# Sequence Changes in a Helical Minibinder against a RICIN Domain-Containing Protein

The target is a RICIN domain-containing protein from Actinocrinis, and the sequence shown may be one domain of it.

Target sequence: MRKILSGRGALRAGAAALTASAVLGASVGAAHASAGASYTSGGYTVYQSSQAKWITAEHDGMNVAVADNGTDAGHRVVQWYNDGGAEQKWYFDQVYDSTSGFEGYLLRNQNSGLCLSTDGNAGDTLFQDYCNPANGAEWFTVGTSGADNRIFNRYTGLYLDVSGYSYAAGANMDLWYWNGDSNQWFWIDNA

Starting minibinder sequence: MKLTVDELLDKMVEAIEEGAKSEDQAMDIFVEYEDEFLASGFTEEEQKEFLEKWRKIKKERFS

Modelled complex:
Amino acid sequence: MRKILSGRGALRAGAAALTASAVLGASVGAAHASAGASYTSGGYTVYQSSQAKWITAEHDGMNVAVADNGTDAGHRVVQWYNDGGAEQKWYFDQVYDSTSGFEGYLLRNQNSGLCLSTDGNAGDTLFQDYCNPANGAEWFTVGTSGADNRIFNRYTGLYLDVSGYSYAAGANMDLWYWNGDSNQWFWIDNA
Amino acid sequence: MKLTVDELLDKMVEAIEEGAKSEDQAMDIFVEYEDEFLASGFTEEEQKEFLEKWRKIKKERFS
Repeated sequence: MRKILSGRGALRAGAAALTASAVLGASVGAAHASAGASYTSGGYTVYQSSQAKWITAEHDGMNVAVADNGTDAGHRVVQWYNDGGAEQKWYFDQVYDSTSGFEGYLLRNQNSGLCLSTDGNAGDTLFQDYCNPANGAEWFTVGTSGADNRIFNRYTGLYLDVSGYSYAAGANMDLWYWNGDSNQWFWIDNA
Repeated sequence: MKLTVDELLDKMVEAIEEGAKSEDQAMDIFVEYEDEFLASGFTEEEQKEFLEKWRKIKKERFS
């Protein structure tokens, strides 16, 4: 079991900093040019990761996946069996905001190239959408405790959650209030 | 450290007054206080209250 990411405030930039990923919260953009492709959009710099990850719900061992191998914007995100599919693989692309110095991640799906997003409402199903670092609905941070990760949406203040504590393959992923249950804890491992 | 909803919001408002100049910088303050938020053990209802009050504070300050 590996811990790969740290996304807390003062340490939000830590795990990716040396590879051109975010290093320190507010002021890490320049240190990240070396690891992979980068682009700038709307005053934000995105450092694209080259290392896909599984995001695995701890309560049942299933992976966060785009349903039905969908590649369209708006396609819903679910948990699914660990089958090695590209729709279950996510790049944690670091976002640098030169104005605030704050960093987060866009979670880019390997199959579609689209990013995890929310409509802003607790309990609504997450979906993929065009990657837009100016859209806070697509910004996530990672908080790590040992092997376990909380995945926090910067825009809503809510946490990644398997809806209703479901054990079903195909159950919706949503954002929910923090409750500390194992359907809100995730393993993040190299794919 | 356990805080009430209003005690945590007061600390975060103080942090705004110490240096946040935009709504984006104010949003980062919640991330800085996430550990205190989690340690306070808020019920779902308290979290709804906190998030609603925090959004209102940001809107009034930086709208």

Nothing here was tested at the bench: the structures are computed, and every effect on binding is a model's prediction.

## 1. D28N

The first mutant carries a single edit in the binder's second helix, D28N. In the starting design, which serves here as the parent sequence, D28 packs against the target's F102 and forms a salt bridge with the target's R154.

The edit is favored by the calculation, and D28N is carried forward. N28 keeps the contact with F102 and hydrogen-bonds to the target's S100 and R154. Around it, the binder's D24 now forms a salt bridge with R154, D35 forms one with the target's R150, and V31 reaches the target's F152. A likely reason is that a neutral amide can serve both S100 and R154, while D24 still supplies a negative charge for the arginine.

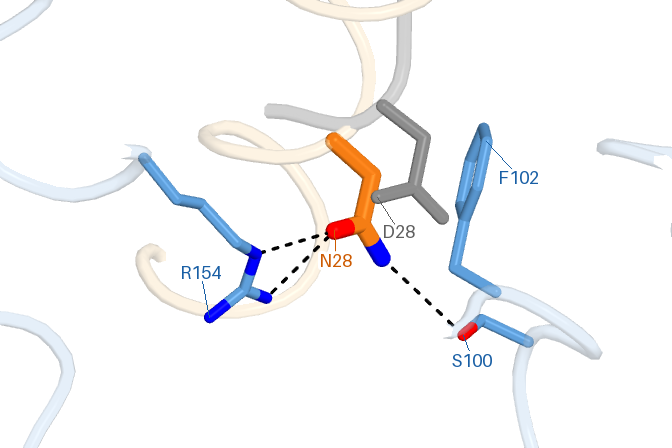
Close-up of D28N, with the old side chain in gray, the new one in orange and the target's S100, F102 and R154 in blue. The close-ups each come from a single predicted structure, whose polar contacts are dashed; the discussion ignores those that don't recur across predictions.

## 2. I16M, M27L, K58I

This mutant combines three edits, one in each helix of the binder: I16M in the first, M27L in the second and K58I in the third. In the parent sequence, I16 has no steady contact with the target, M27 packs against the target's R154 and Y155, and K58 only grazes Y155.

Together the edits are predicted to boost binding, and all three join the parent sequence. The contacts do not show why. M16 still touches nothing on the target, L27 keeps R154 but not Y155, and I58 has no lasting contact. The binder's L51 also loses its packing on the target's L158. The gain belongs to the set, since nothing here separates the three edits.

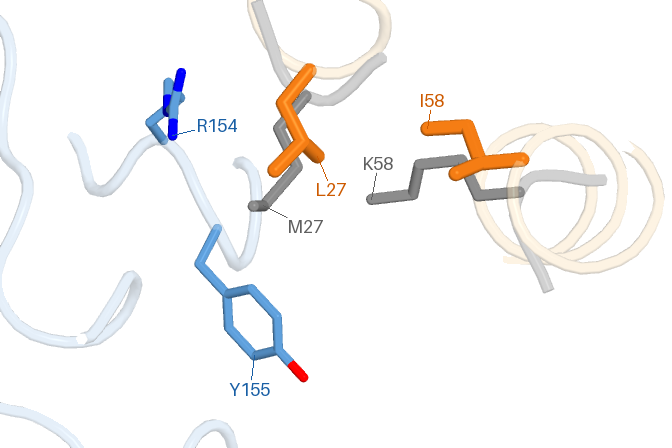
Close-up of M27L and K58I, with the target's R154 and Y155.

## 3. K48E

The edit is K48E, in the third helix. The parent's K48 lies against the target's Y177, an aromatic residue in a loop.

The predicted effect is neutral, so the parent sequence stays as it is. E48 still packs against Y177, and the neighboring E44 of the binder gains a hydrogen bond to the target's W176. Reversing the charge seems to matter little here, perhaps because the contact with Y177 does not depend on it.

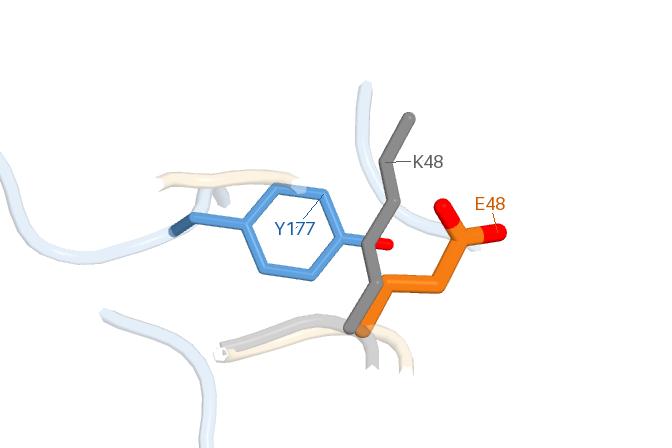
Close-up of K48E, with the target's Y177.

## 4. V31I, D35N, Q47E

Two edits fall in the second helix, V31I and D35N, and one in the third, Q47E. In the parent sequence, V31 packs against the target's F102, T141 and R154, while D35 makes only slight contact with R150. Q47 packs on the target's Y177 and W178, and its side chain hydrogen-bonds to the backbone of W178.

The combination is strongly disfavored by the calculation, and the parent sequence is retained. The model no longer settles on a reliable placement for the binder, so there are no new contacts to interpret. Any of the three edits, or their combination, could be responsible.

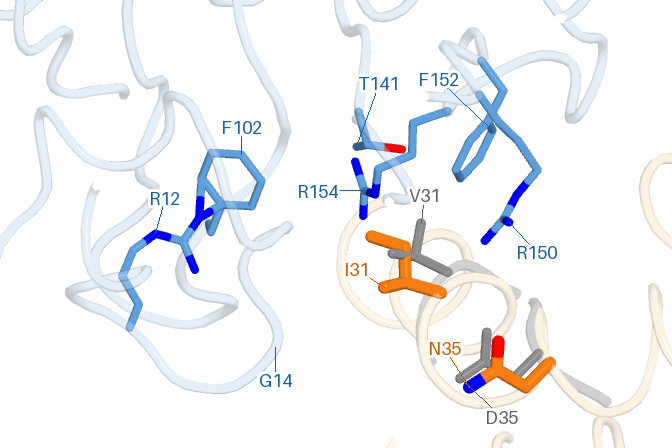
Close-up of V31I and D35N, with the target's R12, G14, F102, T141, R150, F152 and R154.

## 5. D35E, L38I, K48E

K48E returns, now accompanied by two edits in the second helix, D35E and L38I. The parent's D35 sits near the target's R150 with little contact, L38 packs against R150 and W178, and K48 rests on Y177.

The calculation gives this mutant a predicted gain, and all three edits are carried forward. E35 now packs against the target's R12 and forms a salt bridge with it. I38 keeps both of L38's contacts, and E48 stays on Y177. Elsewhere, the binder's L27 regains Y155 and E44 hydrogen-bonds to W176. The longer acidic side chain at position 35 may help by reaching R12, but L38I is not tested apart from it. K48E alone was neutral, so it is the less likely source of the gain.

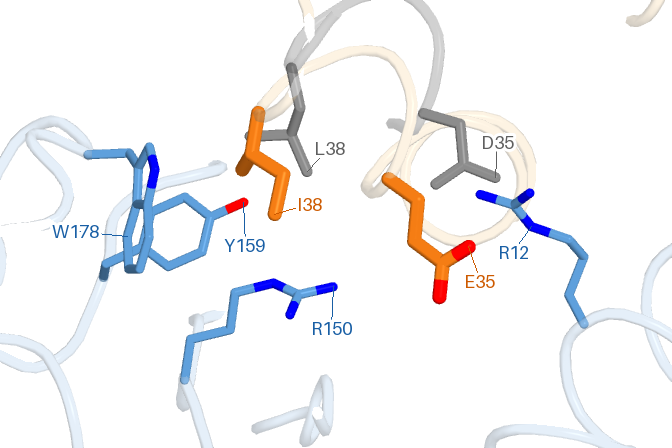
Close-up of L38I and D35E, with the target's R12, R150, Y159 and W178.

## 6. D24A, E32D, E34L

All three edits are in the second helix: D24A, E32D and E34L. The parent's D24 hydrogen-bonds to the target's Y44 and forms a salt bridge with R154, although it also lies close to the like-charged D97. E32 has no steady contact. E34 packs against R150, F152 and Y159, forms a salt bridge with R150 and hydrogen-bonds to Y159.

A large predicted loss follows, and none of the edits is kept. The binder shifts on the target. A24 retains only a hydrogen bond from its own backbone to R154, L34 touches only F152, and D32 still makes no steady contact. L27, F30 and V31 each lose a contact as well. The likely cost is the removal of two acidic side chains that face arginines, though the mutant does not show which of them matters more.

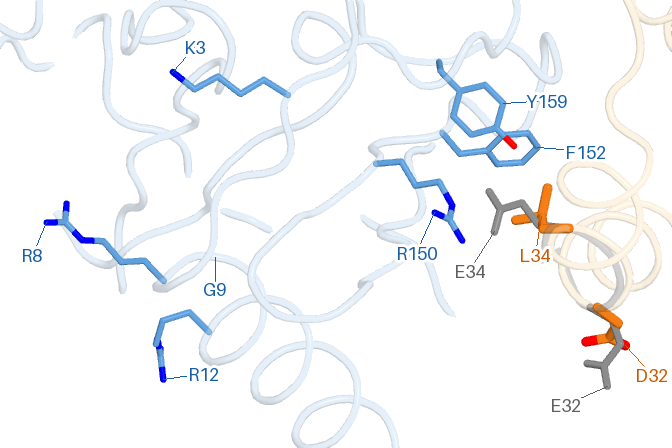
Close-up of E34L and E32D, with the target's K3, R8, G9, R12, R150, F152 and Y159.

## 7. E23W, Q25N, N28F

The edits E23W, Q25N and N28F lie near the start of the second helix. In the parent sequence, E23 just reaches the target's Y155. Q25 packs on S100, and its side chain hydrogen-bonds to the backbone of T99. N28 packs on F102 and hydrogen-bonds to R154 and to the backbone of S100.

This mutant is computed to be highly unfavorable, and the parent sequence is unchanged. W23 finds no steady contact, N25 only skims S100, and F28 keeps F102 but loses both hydrogen bonds. The binder also shifts, and L27 loses R154 and Y155. Lost polar contacts probably contribute, but the three edits cannot be told apart.

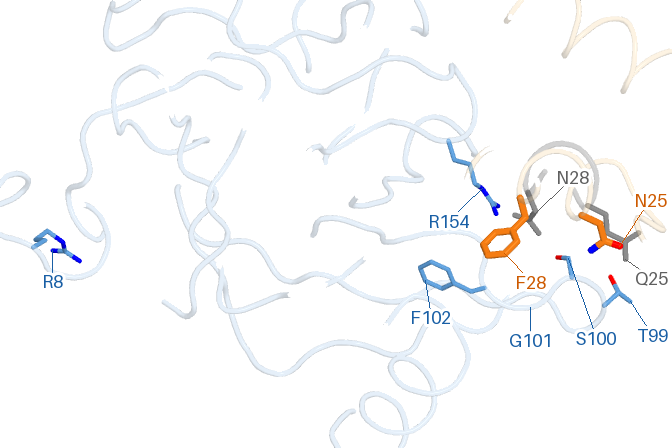
Close-up of N28F and Q25N, with the target's R8, T99, S100, G101, F102 and R154.

## 8. F30L

F30L is a single edit in the middle of the second helix. The parent's F30 packs against the target's F152 and G157.

The edit is predicted to diminish binding and is not carried forward. L30 still packs on F152 but no longer on G157, and the binder's L27 loses Y155. Leucine is smaller than phenylalanine and lacks its aromatic ring, so it probably fills this part of the interface less well.

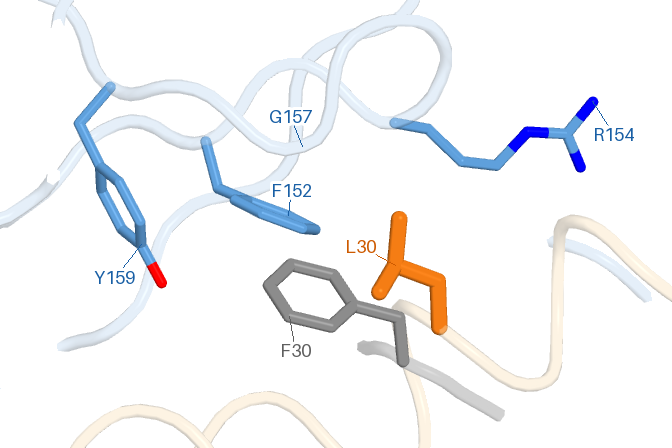
Close-up of F30L, with the target's F152, R154, G157 and Y159.

## 9. Q47L

Here Q47L is the only edit. Q47, in the third helix, packs on the target's Y177 and W178, and its side chain hydrogen-bonds to the backbone of W178.

The predicted effect is strongly negative, and Q47 stays. No trustworthy placement emerges for this mutant, so its contacts cannot be read. Leucine is similar in size but cannot form the side-chain hydrogen bond, which is the likeliest reason for the loss.

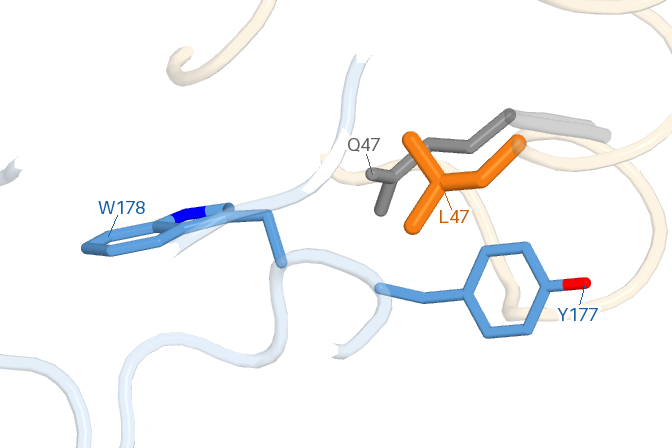
Close-up of Q47L, with the target's Y177 and W178.

## 10. E18F, E32D, L51F

This mutant places one edit in each helix: E18F, E32D and L51F. The parent's E18 and E32 have no steady contact with the target, whereas L51 packs against G157, L158 and Y177.

The set is disfavored by the calculation, and the parent sequence stands. F18 and D32 still lack steady contacts, while F51 keeps only G157. The binder shifts: V31 gains T141 but loses F152 and R154, and F30 loses G157. The larger ring at position 51 may fit poorly, though the other two edits are not ruled out.

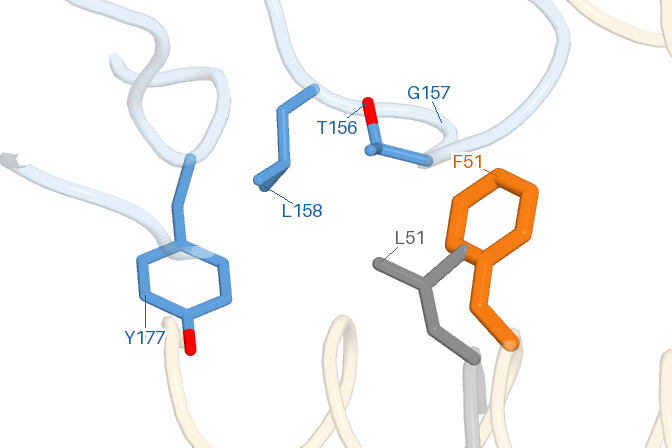
Close-up of L51F, with the target's T156, G157, L158 and Y177.

## 11. E48Y

The edit is E48Y, at the third-helix position where the parent's glutamate packs against Y177.

It makes no real difference in the calculation, and E48 is retained. Y48 packs on Y177 too. Aromatic and acidic side chains both appear able to cover this tyrosine.

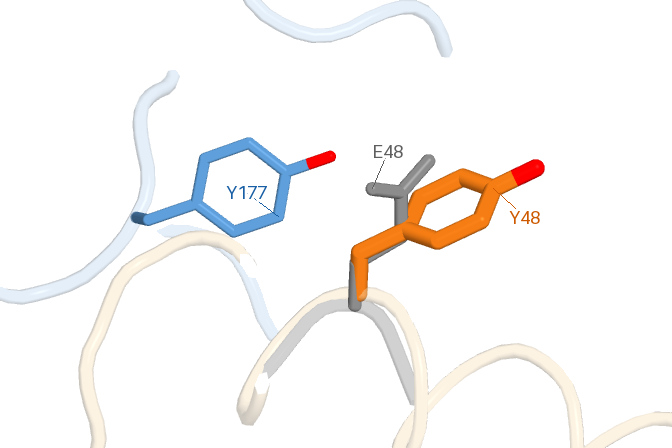
Close-up of E48Y, with the target's Y177.

## 12. F30V, E48K, L51F

F30V in the second helix is combined with E48K and L51F in the third. In the parent sequence, F30 packs on F152 and G157, E48 on Y177, and L51 on G157, L158 and Y177.

The result is a predicted loss, and the three edits are dropped. V30 contacts F152 and R154, K48 makes only faint contact with Y177, and F51 packs on F152 and G157. As the binder shifts, its R55 gains a hydrogen bond to the backbone of Y155, but L27 loses Y155 and V31 loses F152. Valine's smaller size at position 30 may contribute, as may the bulk of F51; their shares are unknown.

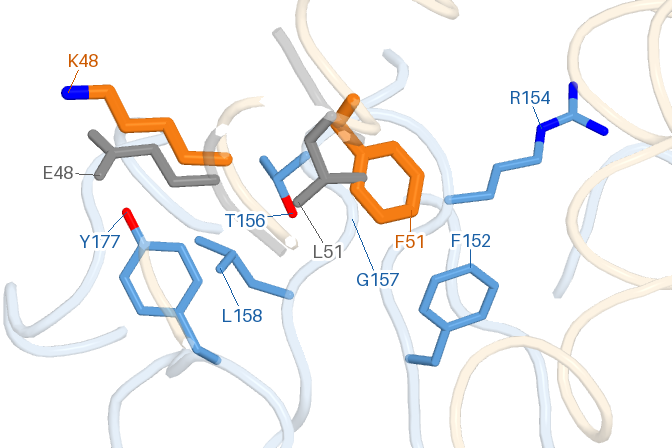
Close-up of L51F and E48K, with the target's F152, R154, T156, G157, L158 and Y177.

## 13. N28E, E34Y, E48K

The edits are N28E and E34Y in the second helix and E48K in the third. The parent's N28 packs on F102 and hydrogen-bonds to R154 and the backbone of S100. E34 contacts R150, F152 and Y159, with a salt bridge to R150 and a hydrogen bond to Y159. E48 packs on Y177.

Binding is predicted to weaken greatly, and the parent sequence remains in place. E28 forms a salt bridge with R154 and still packs on F102, but the hydrogen bond to S100 is gone. Y34 packs on the target's G143 and F152, without the contacts to R150 and Y159. K48 stays on Y177. The binder also shifts; I38 gains Y159, while L27 and V31 each lose a contact. Losing the negative charge opposite R150 is a plausible cause, but not an isolated one.

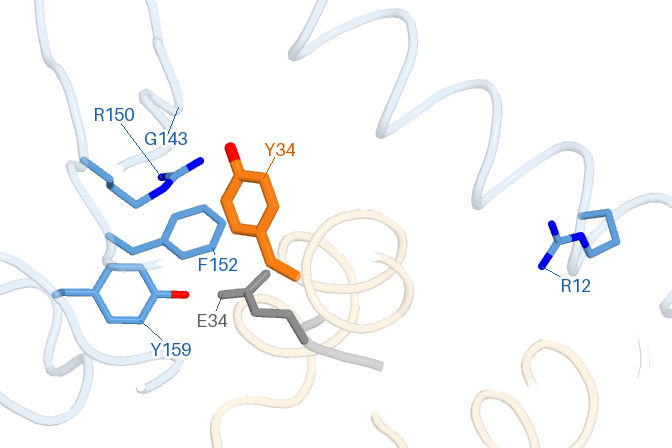
Close-up of E34Y, with the target's R12, G143, R150, F152 and Y159.

## 14. E32D, Y33L, E44Q

Two edits, E32D and Y33L, are neighbors in the second helix, and E44Q is in the third. Neither E32 nor Y33 has a steady contact in the parent sequence. E44 packs on the target's W176 and Y177 and hydrogen-bonds to W176.

The calculation finds almost no change, and the parent sequence is kept. D32 comes just within reach of the target's I4 and L5, L33 touches nothing steadily, and Q44 keeps only Y177. The contacts with W176 therefore seem dispensable in this combination.

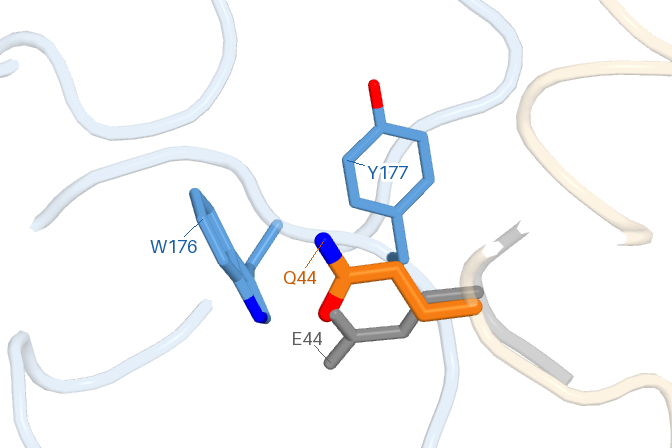
Close-up of E44Q, with the target's W176 and Y177.

## 15. M16I

M16I reverses an earlier edit in the first helix. M16 has no steady contact with the target.

The computed effect is negligible, so M16 stays. I16 has no steady contact either, which fits a position away from the interface.

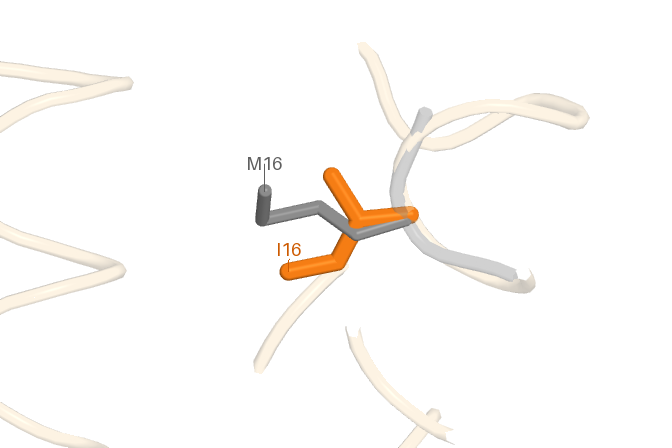
Close-up of M16I, where no target residue is close enough to be drawn.

## 16. Q25L, E32D, E44Q

Q25L joins E32D, both in the second helix, and E44Q in the third. The parent's Q25 packs on S100, and its side chain hydrogen-bonds to the backbone of T99. E32 has no steady contact, and E44 packs on W176 and Y177 with a hydrogen bond to W176.

The combination is computed to be unfavorable, and the parent sequence is not replaced. L25 still packs on S100 but loses the hydrogen bond to T99. D32 lightly touches K3, I4 and R8, and Q44 retains only Y177. The binder shifts, and both L27 and V31 lose R154. Because E32D and E44Q were neutral alongside Y33L, suspicion falls on Q25L, whose side chain cannot hydrogen-bond.

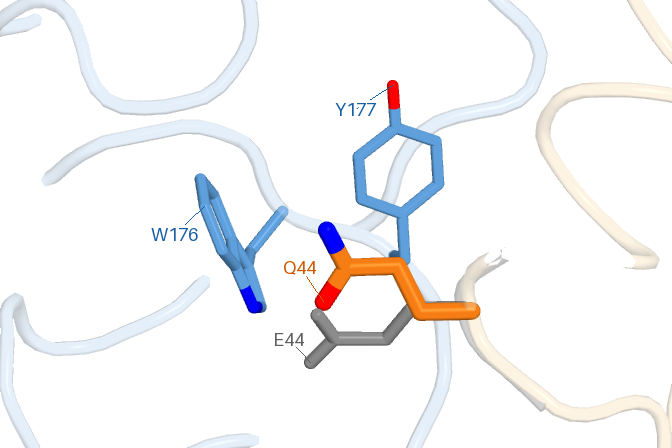
Close-up of E44Q, with the target's W176 and Y177.

## The best design and what the target wants

The best design is the mutant from section 5. It carries I16M, M27L, D28N, D35E, L38I, K48E and K58I, and its predicted gain over the starting design is large.

Final minibinder sequence: MKLTVDELLDKMVEAMEEGAKSEDQALNIFVEYEEEFIASGFTEEEQEEFLEKWRKIIKERFS

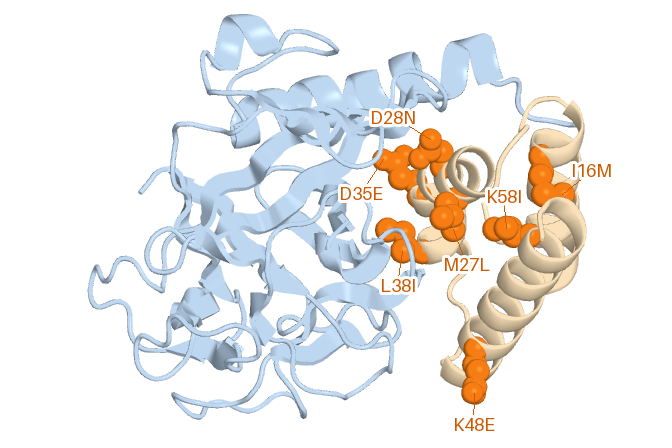
The whole final complex, with the target in pale blue, the binder in pale orange and the side chains that differ from the start as orange spheres.

The predictions favor a binder whose second helix offers acidic and polar side chains around a hydrophobic center. The target presents the arginines R12, R150 and R154, and the final design meets them with E35, E34 and D24. Replacing E34 with leucine or tyrosine accompanies large predicted losses, always with other edits present, so keeping an acid there is sensible but not proven necessary. The same caution applies to D24.

Position 28 suits asparagine, which bonds to S100 and R154; phenylalanine and glutamate appear only in disfavored combinations. Position 25 seems to want glutamine, with the same reservation. At position 30, phenylalanine is clearly preferred to leucine, and the mutant with valine also loses ground.

On the third helix, Q47 is the clearest requirement: leucine alone brings a large predicted loss, and glutamate occurs in another strongly disfavored mutant. L51 is best left alone, since both mutants with phenylalanine there are unfavorable. Position 48 is permissive, as lysine, glutamate and tyrosine score alike when tested singly against Y177. E44 tolerates glutamine in one combination, and position 16 accepts methionine or isoleucine.

The things to avoid are greasy replacements for polar side chains that hydrogen-bond to the target, loss of the acids facing its arginines, and changes of size at the packed positions 30 and 51.